User: The target is a phosphoesterase from Sphaerobacter.

Target sequence: MPAPEQLSEIETFPAPITVGVVADTHLSARAAARAGLPAPLLAGLRGVDLILHAGDVTSPEALALFEALAPVRAVQGNNEDPALRMRLPRIRYFRFGNFTAGLMHGHDVERMTARQAAEHTLGGRVDVAIFGHSHRPVCEWSDGTLFFNPGSPTQKRWEPRYSYGIIRFTDTIQPELRFFDP

Starting minibinder: MIEIEARMTRRFIRAFQQIVAGSKAAEITLIMRNGRLIIKDDGSIPEAEKERLRAELEEAAKQ

Predicted complex (target, then binder):
Amino acid sequence: MPAPEQLSEIETFPAPITVGVVADTHLSARAAARAGLPAPLLAGLRGVDLILHAGDVTSPEALALFEALAPVRAVQGNNEDPALRMRLPRIRYFRFGNFTAGLMHGHDVERMTARQAAEHTLGGRVDVAIFGHSHRPVCEWSDGTLFFNPGSPTQKRWEPRYSYGIIRFTDTIQPELRFFDP
Amino acid sequence: MIEIEARMTRRFIRAFQQIVAGSKAAEITLIMRNGRLIIKDDGSIPEAEKERLRAELEEAAKQ
């Protein structure tokens, strides 16, 4: 079956640009309406130029919460309401100034961890590979690609704190991992 | 603010999270810039505690 990236366009944004990066928010329509986004996340994303969501948004209502903060580009994870699954591509490509980036979830390469899936799909092909799925924050260079997983701001699982990311693209790539307690 | 000379790796991020888990700061940021790691808190960590955290983080970075 053809992969969604065959249908995706590369979007170009001039640098400098400040990009918020989130993943695995897992907010049902009800949770989005009742609780909204955590206050530290809202405060941290204020003023970013773009939000990238690496999948498992779950509900259109949750997507709308991010859209109220900045333009959003999201990819399909493995836990999306049907309406979002129909709307979201599996992979997106960007150019931020002189740097390329890919955005994917990391769930749909058989027998691979999310990190392995990101390596398999994007490694050596982009400057920044942004992924989710594992709920574990990752920020590491490997063979010329920065692998970046923001963790989860709502579902930390075994991690000590909730997290999200900020990446600033200037003449360099400046990634940040931000950690918070509710 | 704590600055150390280290690479950000998955092993370091895991150690970092354990080291700062007992901190009273509600928010902590880890920034990678020009071969340095910058750790910012929300202002609630006393300077003396920052010095202890620096020592622990520098040791973790050697791992």

All structures and outcomes here are computed predictions, with no binding measured.

The first trial is Q17V. In the binder's first helix, Q17 hydrogen-bonds to target E159 and rests against P160 and F179. What happens?

Reply: Predicted binding is far weaker, and the model cannot place the binder with confidence. Valine cannot form glutamine's side-chain hydrogen bond, which may matter in this starting sequence.

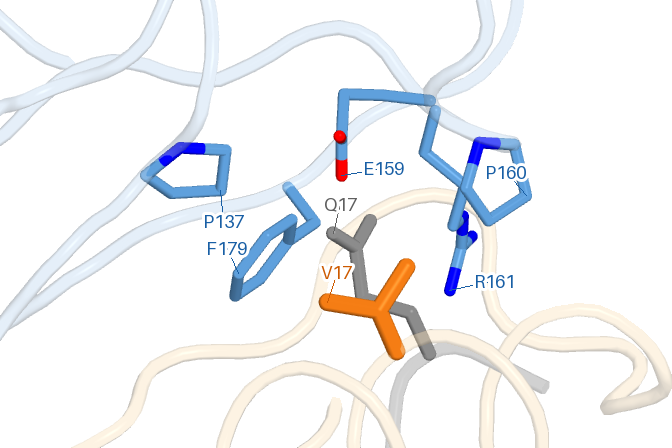
Q17V near target E159, P160 and F179, with the old side chain gray, the new one orange and target residues blue. These views use one predicted model apiece and draw its polar contacts as dashes; the discussion ignores those that don't recur across predictions.

User: Binder S23, in a loop, only grazes target R161. What does S23D do?

Reply: It is predicted to be very damaging. An aspartate might be expected to pair with arginine, but no reliable complex emerges, so the cause is unclear.

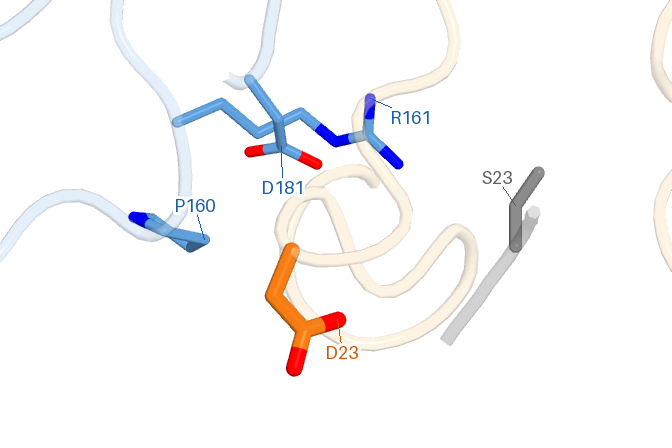
S23D overlaid on the earlier design's pose, near target P160, R161 and D181.

User: What about Q17R, replacing the glutamine that bonds to target E159?

Reply: This is predicted to weaken binding greatly, and the binder's placement becomes uncertain. Although arginine complements the charge of E159, it may be too long for the space beside target P160 and F179.

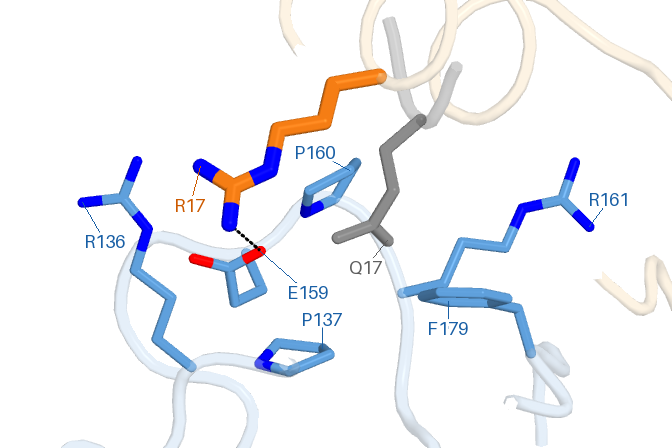
Q17R with target R136, E159, P160, R161 and F179.

User: The next trial combines A26G and T29S. Binder A26 makes a backbone hydrogen bond with target D181, while T29, on the binder's second strand, lies against target E176 and R178.

Reply: Predicted binding is stronger, and this becomes the current lead. G26 keeps the backbone bond, S29 gains a hydrogen bond to target E176, and binder E27 now bonds to target Y164 and touches F180. A more flexible loop and a smaller side chain may let the strand settle better, but neither substitution can be credited alone.

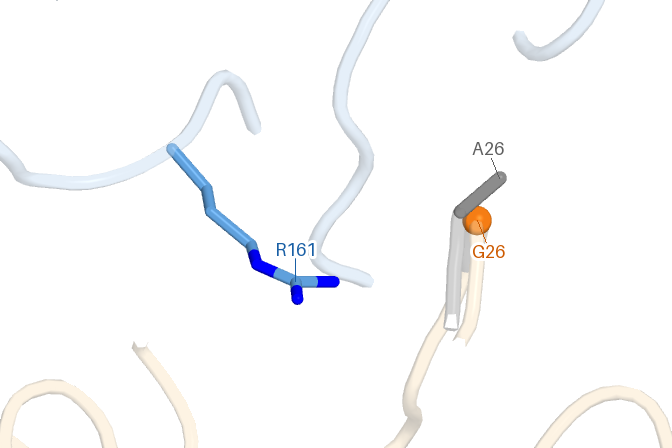
A26G beside target R161.

User: On that lead, how do Q17R and I28F fare together? Binder Q17 contacts target E159, P160 and F179, and binder I28 pairs its backbone with F179.

Reply: By the model, the variant is much less likely to bind, and it has no dependable pose. Q17R is already damaging alone in the starting design, so this says little about I28F.

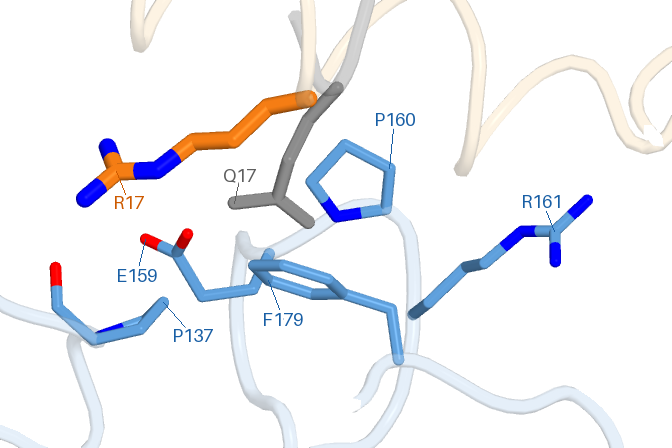
Q17R superimposed on the earlier design's pose, near target E159, P160 and F179.

User: And M8F with E27A? Binder M8, in a loop, touches target C139, while binder E27 contacts target Y164 and F180.

Reply: Predicted affinity is far lower. F8 keeps target C139 and reaches P175, and binder L30 gains target F179. However, A27 hardly meets the target, and binder R10 no longer rests on target E140. Either the missing glutamate or the bulky new ring could be responsible.

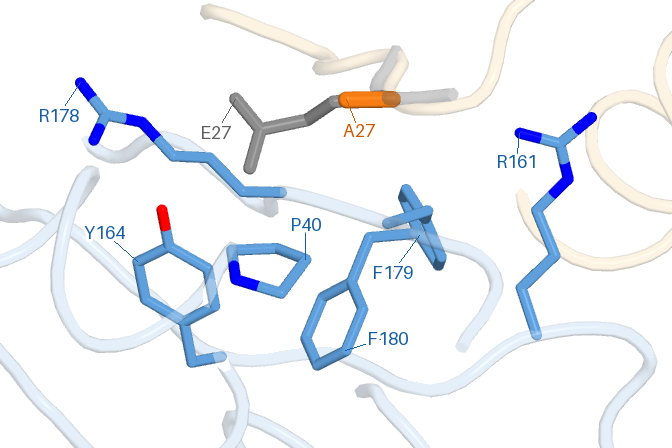
E27A with target R161, Y164, F179 and F180.

User: What about E27D with I28L? Both sit on the second strand, where E27 bonds to target Y164 and I28 to the backbone of target F179.

Reply: The pair is predicted to weaken binding sharply. L28 keeps the backbone bond, but the shorter D27 loses Y164. The first helix also rearranges its contacts, with I13 trading target C139 for P137 and F179. Aspartate and leucine favor strands less than the residues they replace, which may contribute.

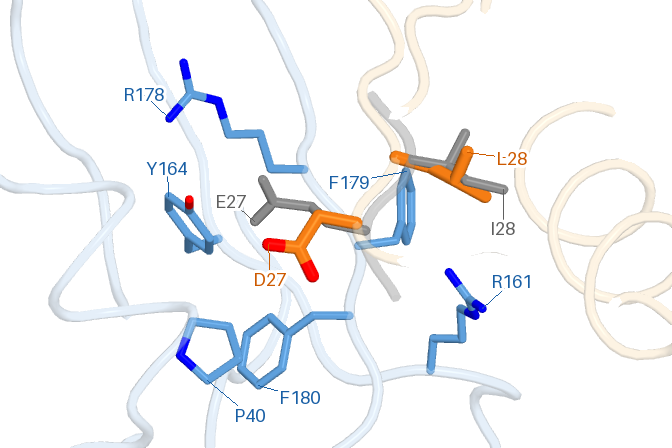
E27D and I28L near target Y164, F179 and F180.

User: Next come F16L and S23G. Binder F16 leans on target F179, and in the current lead S23 has a backbone-mediated hydrogen bond with target R161.

Reply: Predicted binding is much weaker, with no trustworthy placement of the binder. Losing aromatic packing or loosening the loop could explain it, and the trial does not separate the two.

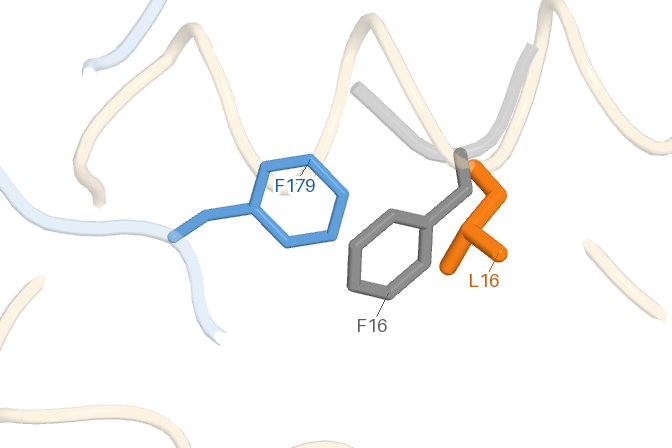
F16L laid over the earlier design's pose, beside target F179.

User: How about Q17R with S29L? Binder Q17 hydrogen-bonds to target E159, and binder S29 to target E176.

Reply: Together they are predicted to be highly damaging, and the complex is again uncertain. Leucine lacks serine's hydroxyl, but Q17R may account for the result by itself.

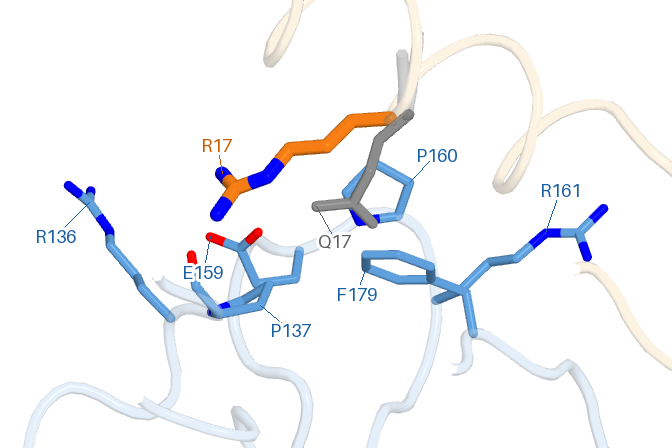
Q17R placed on the earlier design's pose, with target R136, E159, P160 and F179.

User: Binder M32, on the second strand, touches target P175 and pairs with its backbone. What does M32G do?

Reply: It is predicted to strengthen binding and joins A26G and T29S in the current lead. G32 retains the backbone bond without the packing, and binder S23 gains a hydrogen bond to target R161. The methionine side chain seems dispensable, and removing it may ease the fit elsewhere.

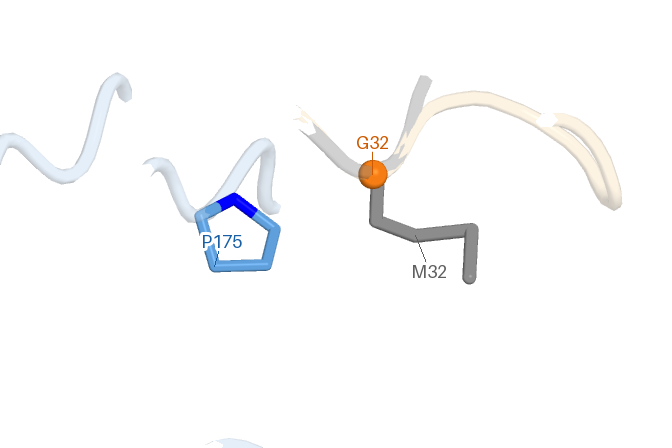
M32G beside target P175.

User: What does Q17V do in this lead, where binder Q17 still contacts target E159, P160 and F179?

Reply: Here it is predicted to be tolerated, with about the same affinity, and the current lead keeps Q17. V17 still touches P160 and F179, while binder R14 forms a salt bridge with target E159 and bonds to the P137 backbone. Binder S23 and E27 lose hydrogen bonds. R14 may be compensating for the glutamine, and the contrast with the first trial shows how much the surrounding sequence matters.

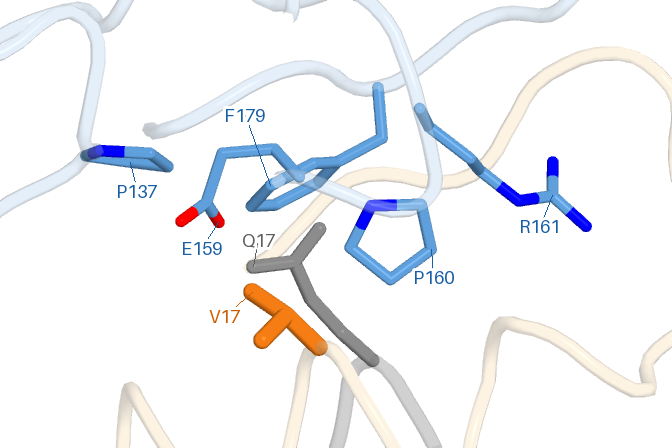
Q17V with target P137, E159, P160 and F179.

User: Binder I31 lies across target Q174 and E176. What about I31K?

Reply: Predicted affinity is lower. K31 touches E176 without forming a salt bridge and loses Q174, while binder E27 leaves target Y164 and F180. Branched isoleucine probably supports this strand and its packing better than flexible lysine.

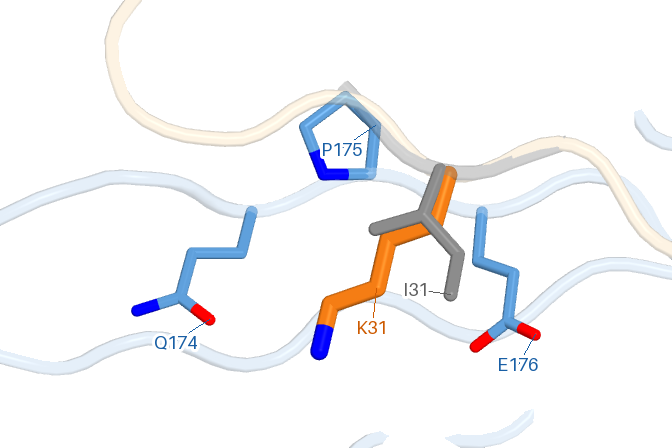
I31K with target Q174, P175 and E176.

User: In the binder's first helix, R10 forms a salt bridge with target E140 but sits near target R115. What happens with R10E?

Reply: The design is more likely to bind, by the model, so R10E enters the current lead. E10 rests on target V138 and makes a backbone-mediated hydrogen bond with E140. Those contacts and relief from R115 repulsion may outweigh both the lost salt bridge and the like charge now beside E140.

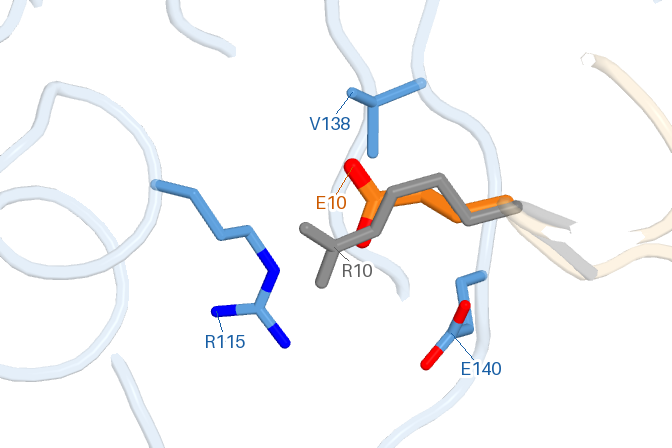
R10E with target R115, V138 and E140.

User: And E56Q? Binder E56, in the second helix, has no stable contact with the target.

Reply: Predicted binding is essentially unchanged, and the substitution is not kept. Q56 has no stable contact either, which probably explains it.

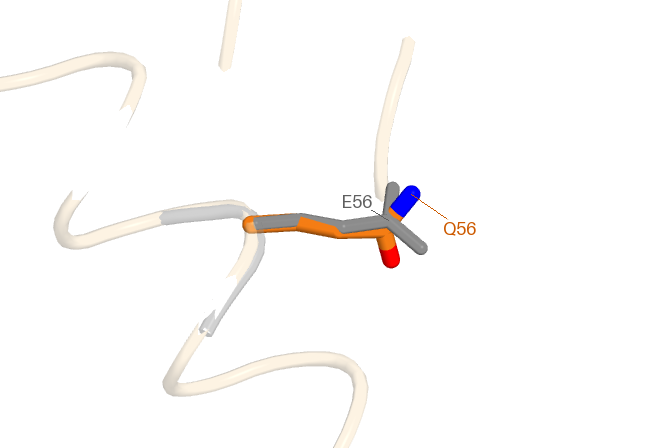
E56Q, with no target residue near enough to show.

User: Binder I13 nestles against target V138, C139 and L177. How does I13L fare?

Reply: It is predicted to be tolerated without gain, so I13 stays. L13 keeps V138 and L177 but loses C139. Binder E10 gives up its packing and hydrogen bond, while R14 and S23 gain contacts with target R136 and R161, respectively. These changes may roughly cancel.

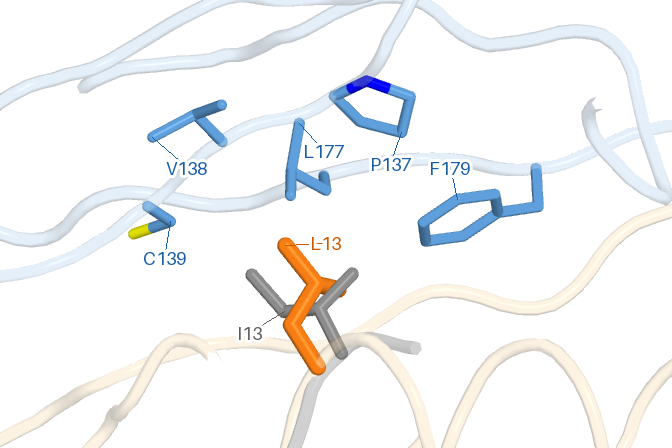
I13L with target V138, C139 and L177.

User: What if I13L, on that same patch, comes with G35D? Binder G35 is a loop residue with no lasting target contact.

Reply: Predicted affinity stays about level, and the current lead stands. L13 and E10 behave as before, binder R14 reaches target R136 and P137, and binder A21 meets target P160. D35 does not engage the target and seems to add little.

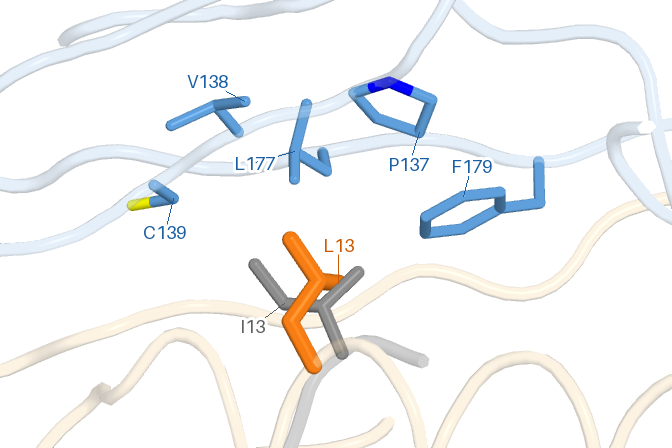
I13L near target P137, V138, C139 and L177.

User: Binder R11, in the first helix, also lacks a consistent target contact. What does R11E do?

Reply: It is predicted to weaken binding and is not carried forward. E11 makes no lasting contact, and neighboring E10 loses its packing on target V138. Altered charge along the helix might be involved, but the contacts do not fully explain the result.

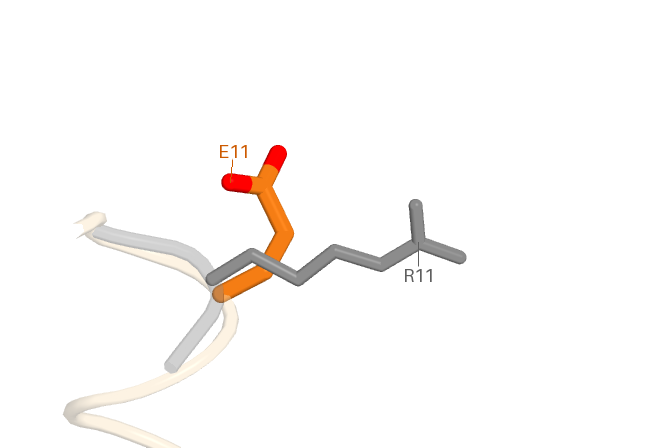
R11E, with no target residue close enough to draw.

User: Which design is best overall, and what does this target want from a binder?

Reply: The best carries R10E, A26G, T29S and M32G, with a confidently modelled interface and far stronger predicted binding than the start.

Final sequence: MIEIEARMTERFIRAFQQIVAGSKAGEISLIGRNGRLIIKDDGSIPEAEKERLRAELEEAAKQ

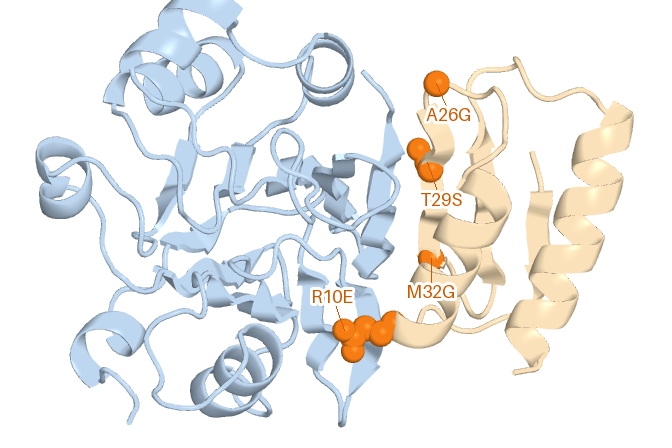
The final complex, with the target pale blue, the binder pale orange and side chains that differ from the start as orange spheres.

The predictions favor a binder that pairs along the target's strand, with backbone bonds from binder positions 26, 28, 30 and 32 to target D181, F179, L177 and P175. They favor glycine at 32, glycine at 26 together with a serine at 29 that bonds to target E176, and isoleucine over lysine at 31.

On the binder's first helix, they prefer glutamate to arginine at 10 and accept isoleucine or leucine at 13, against target V138 and L177. The best design keeps aromatic F16 on target F179 and polar Q17 at target E159, though valine at 17 is tolerated in one improved background. Binder V20, S23 and A25 hold target R161 through hydrogen bonds.

The predictions argue against Q17R, S23D and R11E in the binder. They also disfavor M8F with E27A, E27D with I28L, and F16L with S23G, although those results apply only to the pairs. A nearby opposite charge on the target is not enough to make a charged substitution favorable.